# Mutating a minibinder against ADP-ribosylglycohydrolase

The target is an ADP-ribosylglycohydrolase from Actinomycetes.

Target sequence: MVPLLSSATAAGDDRDAAEHGVAITGSEPSQWNTYSRGMHSHLSFHNPPALPHDVVVGTLERALGDQAHEPEAAGVLVGSALSDDDREFVEHWCVQVGTRAVSGSPLLGLAGLCLGHTARRFGRLSDEAVALAYSLAARAEVDASDVDGRALDGLDDVRSFLHLW

Starting binder sequence: MLPRSFIDRFARYIRHEQPEVYRQLQAAGSDEERAEIIRAIVDNAPDGGFSKRMKREYEEYRR

Folding the sequences together gives this model.
Amino acid sequence: MVPLLSSATAAGDDRDAAEHGVAITGSEPSQWNTYSRGMHSHLSFHNPPALPHDVVVGTLERALGDQAHEPEAAGVLVGSALSDDDREFVEHWCVQVGTRAVSGSPLLGLAGLCLGHTARRFGRLSDEAVALAYSLAARAEVDASDVDGRALDGLDDVRSFLHLW
Amino acid sequence: MLPRSFIDRFARYIRHEQPEVYRQLQAAGSDEERAEIIRAIVDNAPDGGFSKRMKREYEEYRR
């Protein structure tokens, strides 16, 4: 008789969120809301986290092959540029996205912006990444519907933090 | 005080970098409220959170 004990499937179907062992009232934004939370509350900066490299790569490749995934890719790329300590990995994927995304994709301006974040954090970029930052900004100056203006903001940071003229 | 076009560009700039701030800008009931949120961020955020170009433009609009 085959045991059905491995049918723990019934335990997997739950009404509860998948959060296990997490304190409900930890740093969740909704738990300590006060009557006057809104307008005058402190704004705090919480950079998006770096994700494991295989997750980042998979997400970015999917978006480069299918524009429906671009919103997810945007968040993942920004999280890497702001929080991942591996400069070469971050730089590589900013360049991949900024080279391979199609004209009009919001990922182009974002890649330029993220090179700015990378330059600020690490104080250096490869020659290839610098060249891409200039190229994306030049495209944005010519046609904002091709590359949006975040590429200009990115180049400004690249030049400022790397002390380029 | 801040032009609507600057407010819109600011929101786009920080959409993924600071998603909670972006949501507060979207929820604001007026451009005056949005300008106050932007002022609070500019006054309290480290420079690393914003481009130098956008910060320069903000300072020009203040005066």

All structures and binding effects here are computed estimates that only experiments could confirm.

## Mutant 1: positions 40 and 50

With serine in place of the binder's Ala40 and methionine in place of Phe50, predicted binding worsens sharply. Ala40 only grazes target Leu43, while Phe50 rests against target Phe45. Losing that aromatic pairing may hurt, as may serine's weaker preference for a helix, but the mutant cannot be placed reliably enough to tell. The starting design remains the current lead.

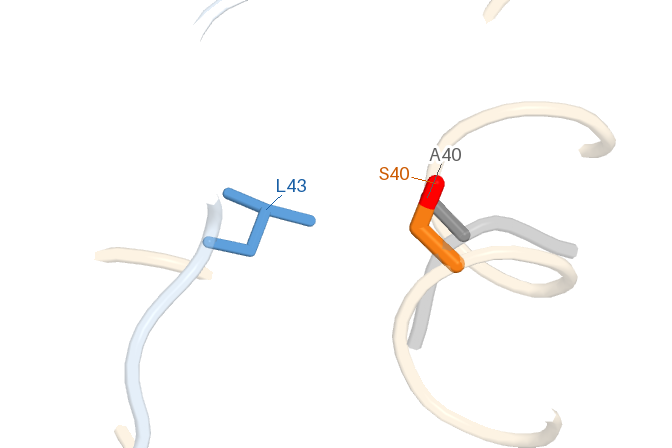
Serine (orange) in place of Ala40 (gray), overlaid on the earlier pose, with target Leu43 (blue). In every panel, a dashed line is a polar contact in that particular model; the discussion ignores those that don't recur across predictions.

## Mutant 2: positions 20 and 46

With tryptophan in place of Glu20 and leucine in place of Pro46, computed binding goes down a long way. Binder Glu20 has no lasting partner, whereas Pro46 lies against target Phe45. Proline restricts the backbone, so replacing it could loosen this binder loop, though no trustworthy complex emerges to confirm that.

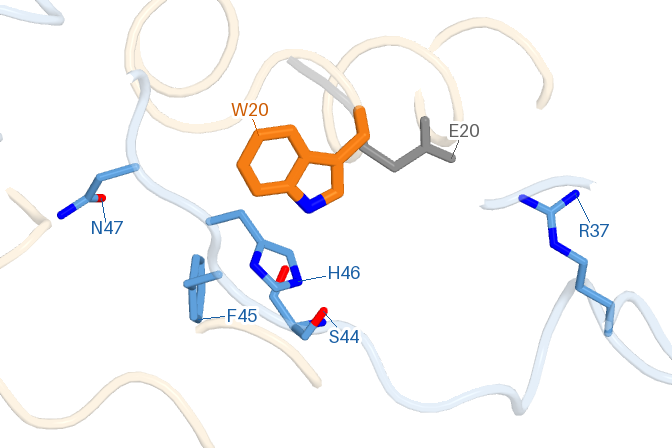
Tryptophan in place of Glu20, overlaid on the earlier pose, with target Arg37 and Ser44 through Asn47.

## Mutant 3: positions 36 and 46

The binder bearing serine in place of both Glu36 and Pro46 is predicted to stick less well than the current lead. Glu36, in its third helix, only brushes target Met39, and the mutant's placement is uncertain. A second loss involving Pro46 hints that its ring is useful against target Phe45, although neither mutant isolates it.

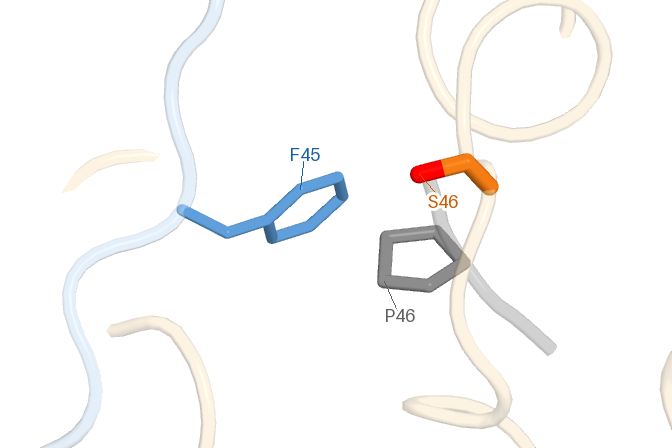
Serine in place of Pro46, overlaid on the earlier pose, with target Phe45.

## Mutant 4: positions 17 and 52

Benchmarked against the current lead, the mutant with lysine in place of Glu17 and isoleucine in place of Lys52 ranks far lower for predicted binding. Glu17, in the binder's first helix, hydrogen-bonds to target His117 and lies against target Val78 and Leu82. Binder Lys52 hydrogen-bonds to target Ser160 and, through a backbone bond, Asp157. Reversing the charge beside His117 is a plausible cause, but there is no dependable pose to check.

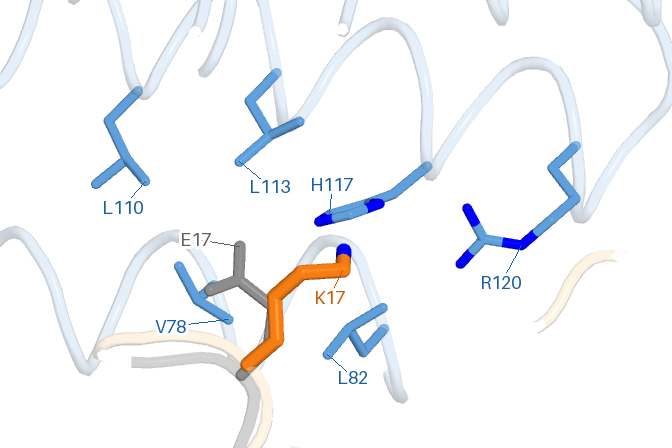
Lysine in place of Glu17, overlaid on the earlier pose, with target residues including Val78, Leu82, His117 and Arg120.

## Mutant 5: positions 17 and 33

Modelled binding with arginine in place of both Glu17 and Glu33 worsens greatly. Glu33, in the binder's third helix, hardly reaches target Met39, so suspicion falls on Glu17: arginine's side chain cannot accept a hydrogen bond from target His117 as a carboxylate can. The overall charge also changes considerably, and the bound geometry is unresolved.

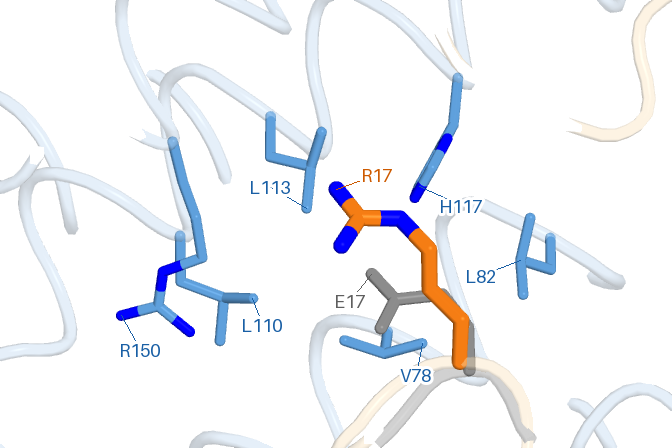
Arginine in place of Glu17, overlaid on the earlier pose, with target residues including Val78, Leu82, His117 and Arg150.

## Mutant 6: positions 17 and 51

As for leucine in place of Glu17 and alanine in place of Ser51, predicted binding goes down steeply. Leucine might suit target Val78 and Leu82, but its side chain cannot hydrogen-bond to target His117. Alanine removes a hydroxyl from the binder loop beside target Asp153. Either polar loss could matter, and again no reliable complex forms in the model.

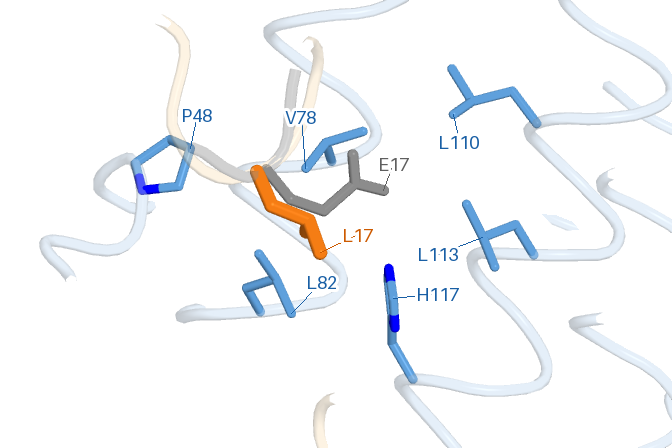
Leucine in place of Glu17, overlaid on the earlier pose, with target residues including Val78, Leu82 and His117.

## Mutant 7: positions 40 and 44

The binder bearing histidine in place of Ala40 and serine in place of Asn44 is expected to stick better than the current lead. Both sit in the third helix. Where alanine only skimmed target Leu43, histidine settles against it and hydrogen-bonds to the backbone of the target's own His40. Position 44 has no stable contact before or after.

As the pose shifts, binder His16 meets target Leu110 and binder Arg53 leaves target Leu152. Histidine's longer reach may help, but the credit belongs to the pair, and both are carried forward.

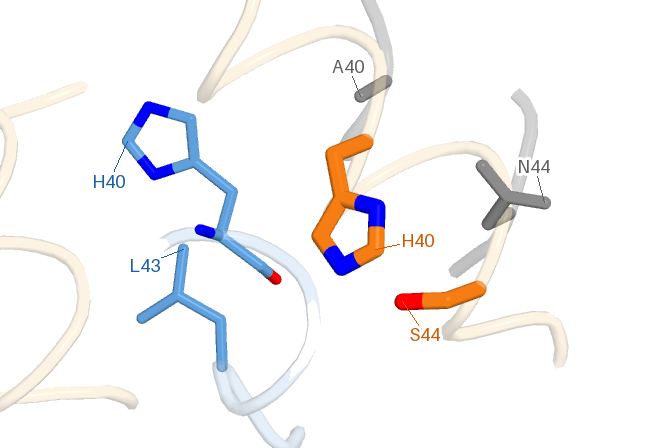
Histidine in place of Ala40 and serine in place of Asn44, with target His40 and Leu43.

## Mutant 8: positions 41 and 49

Against the current lead, the mutant with valine in place of both Ile41 and Gly49 ranks higher for computed binding. Binder Val41 keeps the third helix against target Phe45. In the following loop, Val49 just brushes that ring, where glycine grazed both it and target Arg120.

The binder moves, and its Arg53 regains target Leu152. However, its His16 leaves target Leu110, its Phe50 leaves target Phe45, and its His40 loses the hydrogen bond. These contacts do not readily explain the gain, though replacing glycine may stiffen the loop. Both valines join the current lead.

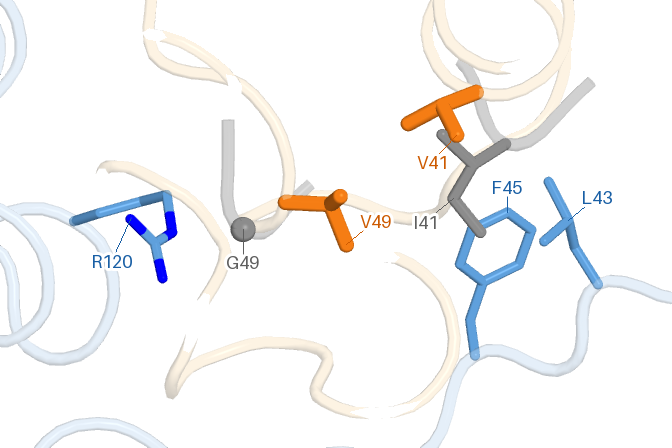
Valine in place of Ile41 and Gly49, with target Leu43, Phe45 and Arg120.

## Mutant 9: position 52

Predicted binding with leucine in place of Lys52 improves greatly. At the start of the binder's fourth helix, lysine lay against target Ser160 and Phe161. Leucine keeps the backbone hydrogen bond to target Asp157 and nestles against Asp157 and Phe161. A compact hydrophobic side chain probably suits that aromatic neighbour better than a flexible, charged one.

The pose adjusts too. Binder Arg9 and Arg53 gain salt bridges to target Asp153 and Asp156 respectively, and the His40 residues of the two chains come together. Binder Glu17 lifts off target Val78 and Leu82, and binder Gln24 off target Leu43. This mutant becomes the current lead.

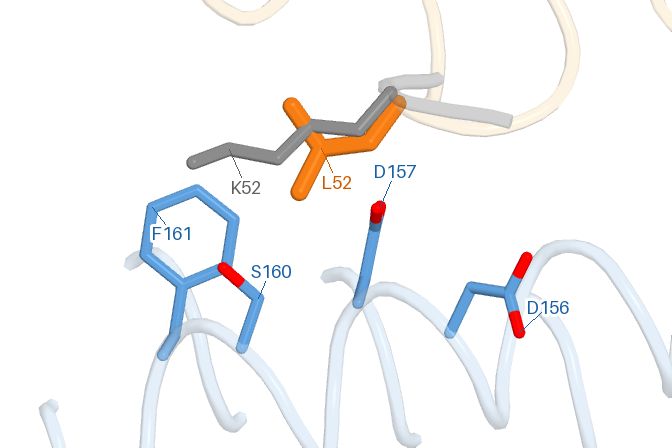
Leucine in place of Lys52, with target Asp156, Asp157, Ser160 and Phe161.

## Mutant 10: positions 20 and 41

With arginine in place of Glu20 and isoleucine in place of Val41, modelled binding goes down. The pose shifts, yet binder position 20 still only grazes target His46, and position 41 still meets target Leu43 and Phe45. The contacts leave the loss unexplained, and neither mutation is kept.

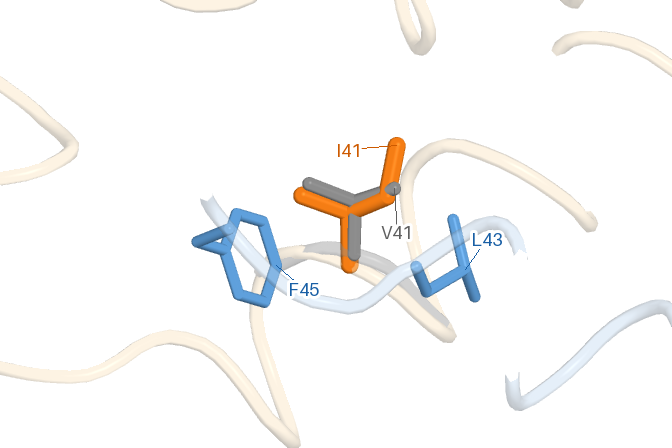
Isoleucine in place of Val41, with the old binder overlaid on the new pose beside target Leu43 and Phe45.

## Mutant 11: position 45

The binder bearing lysine in place of Ala45 is predicted to stick far worse than the current lead. This loop alanine sits against target Phe45, while lysine finds no stable partner. Binder Val49 also loses Phe45, and binder Arg53 loses target Asp153. New contacts from binder Glu17 to target Val78 and Leu82, and from binder Val21 to Phe45, do not compensate. The site probably lacks room for a long side chain.

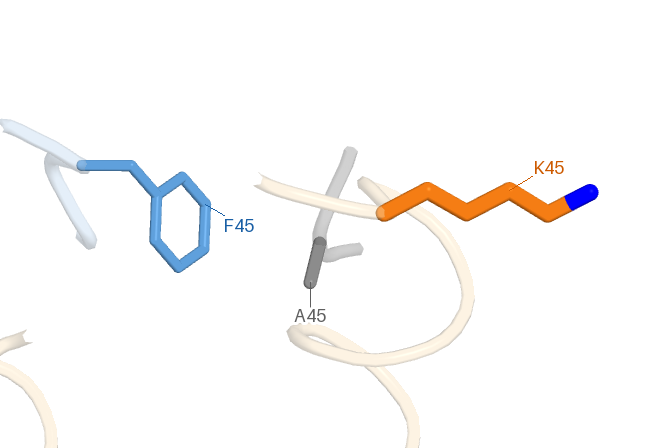
Lysine in place of binder Ala45, with target Phe45.

## Mutant 12: position 45

Benchmarked against the current lead, glutamine in place of Ala45 ranks far lower for predicted binding. Alanine's contact with target Phe45 gives way to a complex too uncertain to interpret. Glutamine is neutral, so charge alone is unlikely to be the trouble at this position.

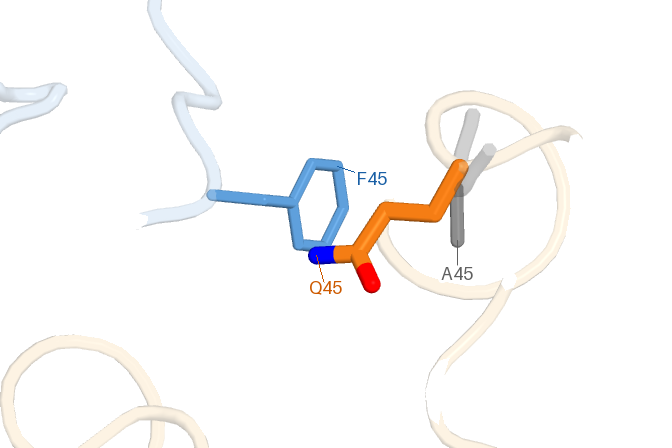
Glutamine in place of binder Ala45, overlaid on the earlier pose, with target Phe45.

## Mutant 13: positions 18 and 44

Computed binding with histidine in place of Gln18 and asparagine in place of Ser44 worsens markedly. Gln18, just after the binder's first helix, touches target Phe45 and hydrogen-bonds to target Asn47 and the His46 backbone. Histidine touches Phe45 and His46 but makes neither bond. Binder position 44 trades faint contact with target Leu43 and Phe45 for target Met39.

Among other shifts, binder Ser51 loses its hydrogen bond to target Asp153, while binder Arg53 gains a salt bridge there. Losing glutamine's bonds is a likely cause, though not an isolated one.

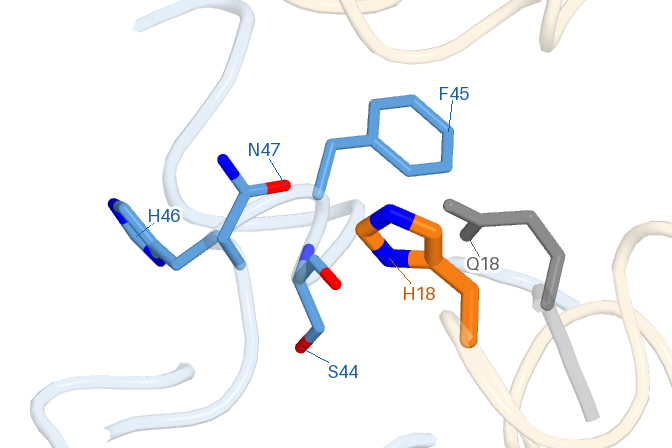
Histidine in place of Gln18, with target Ser44, Phe45, His46 and Asn47.

## Mutant 14: position 24

As for lysine in place of Gln24, predicted binding stays about level. From the binder's second helix, glutamine skims target Met1 and Leu43, whereas lysine makes fuller contact with Leu43. That brings no clear benefit, and the current lead keeps Gln24.

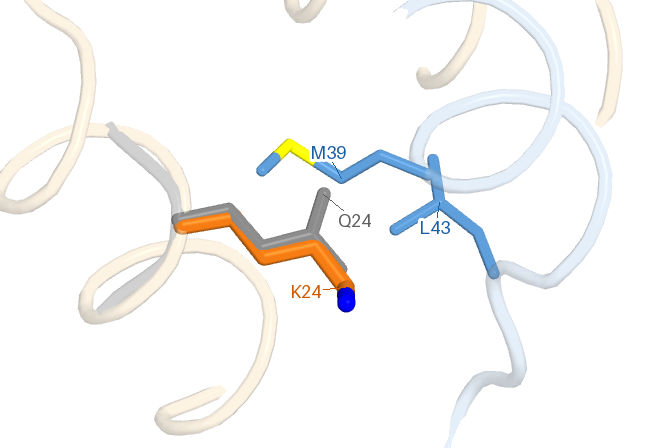
Lysine in place of Gln24, with the old binder overlaid on the new pose beside target Met39 and Leu43.

## Mutant 15: position 44

The binder bearing tyrosine in place of Ser44 is expected to stick worse than the current lead. Serine lightly touches target Leu43 and Phe45, and the much larger tyrosine only grazes Phe45. Binder Glu17 and Val21 gain the contacts seen in mutant 11, but binder Arg9 and Tyr13 lose target Asp153, and binder Val49 loses Phe45. The bulk seems to nudge the binder into a poorer fit.

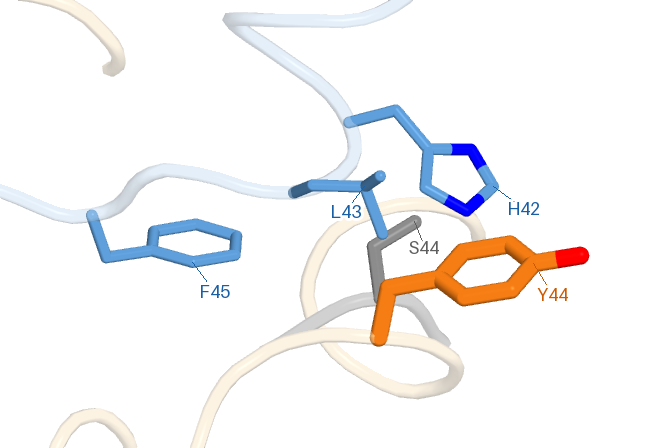
Tyrosine in place of binder Ser44, with target His42, Leu43 and Phe45.

## Mutant 16: positions 40 and 56

Against the current lead, the mutant with methionine in place of binder His40 and asparagine in place of Arg56 ranks about equally for modelled binding. Methionine gives up the hydrogen bond to target His40 and scarcely reaches target Leu43. Asparagine, in the fourth helix, drops the salt bridge to target Asp156. Those interactions appear dispensable, at least in this combination. The current lead stands.

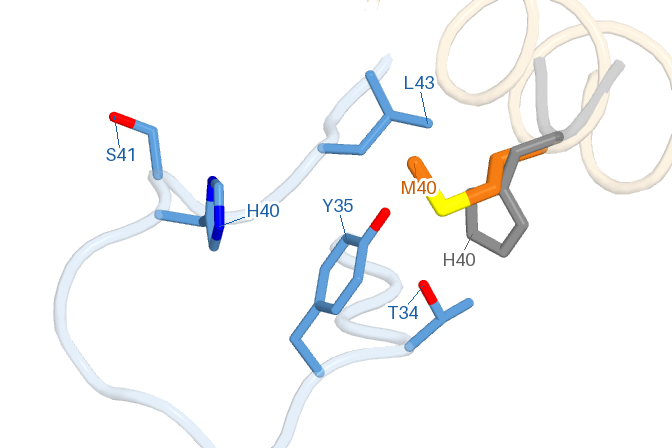
Methionine in place of binder His40, with target Thr34, Tyr35, His40, Ser41 and Leu43.

## Mutant 17: positions 20 and 45

Predicted binding with proline in place of Glu20 and methionine in place of Ala45 worsens severely. Proline loses a faint contact with target His46 and may disturb the binder's second helix. Methionine still meets target Phe45, but binder Pro46 and Val49 come off that ring as binder Val21 moves onto it, and binder Tyr13 leaves target Asp153. This fits crowding at position 45, although proline may contribute.

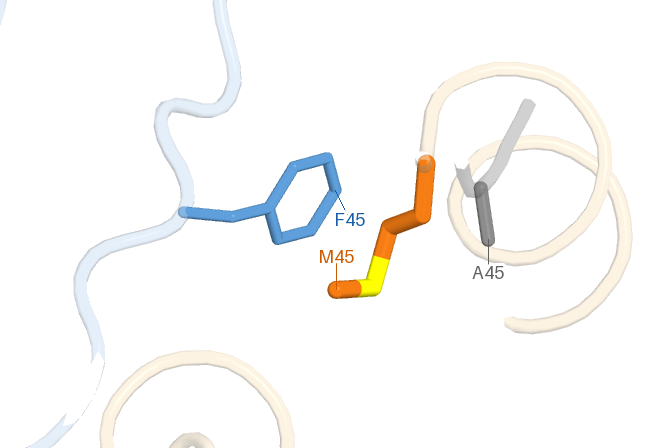
Methionine in place of binder Ala45, with target Phe45.

## Mutant 18: position 45

With isoleucine in place of Ala45, computed binding goes down sharply. Alanine touches target Phe45, and isoleucine reaches both it and target His46, but with the binder in a different pose. Since charged, polar and hydrophobic replacements all fare badly, size is the likeliest common problem.

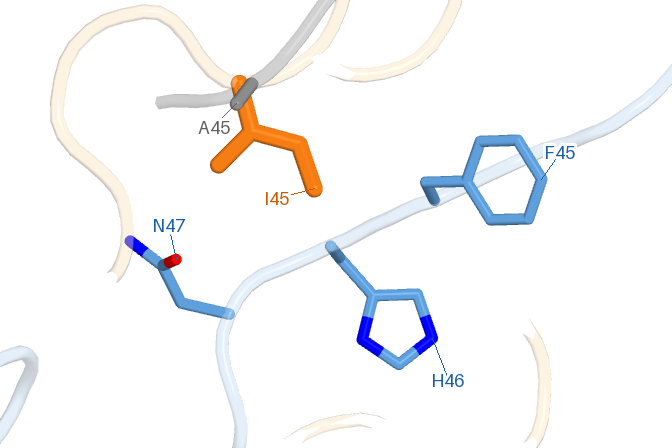
Isoleucine in place of binder Ala45, with the old binder overlaid on the new pose beside target Phe45, His46 and Asn47.

## The overall best design

Mutant 9 comes out on top, with a confidently modelled interface and far better predicted binding than the start. It carries His40, Val41, Ser44, Val49 and Leu52.

Final binder sequence: MLPRSFIDRFARYIRHEQPEVYRQLQAAGSDEERAEIIRHVVDSAPDGVFSLRMKREYEEYRR

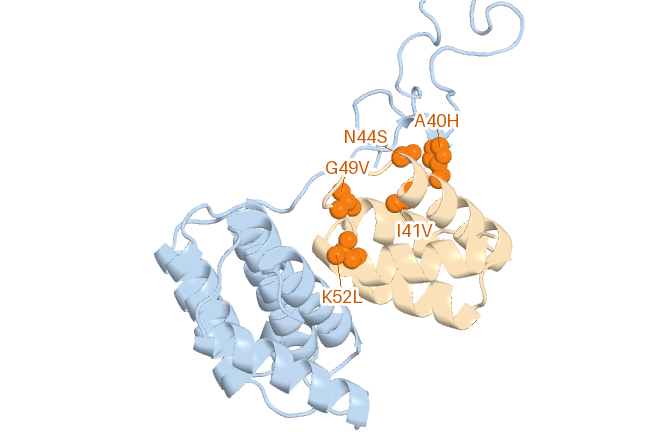
The final complex, with the target pale blue, the binder pale orange and side chains that differ from the start as orange spheres.

## What this target wants from a binder

The predictions favor a close fit around target Phe45, supplied by binder Gln18, Val41, Ala45, Pro46 and Val49. The clearest lessons come from single mutations: alanine at binder position 45, serine over tyrosine at 44, and leucine over lysine at 52, beside target Phe161.

They also favor keeping binder Glu17 bonded to target His117, and binder Gln18 to target His46 and Asn47, although that evidence comes from paired mutations. In the final model, binder Tyr13 and His16 cover target Leu113, Ala74 and Val78, while binder Arg9, Ser51 and Arg53 give target Asp153 and Asp156 positive or hydrogen-bonding partners. Binder positions 24, 40 and 56 look more tolerant.

Above all, the predictions argue against enlarging binder Ala45 and, less certainly, against replacing binder Glu17, Gln18 or Pro46. A bigger side chain that touches more of the target can still lower predicted binding if it unseats the rest of the interface.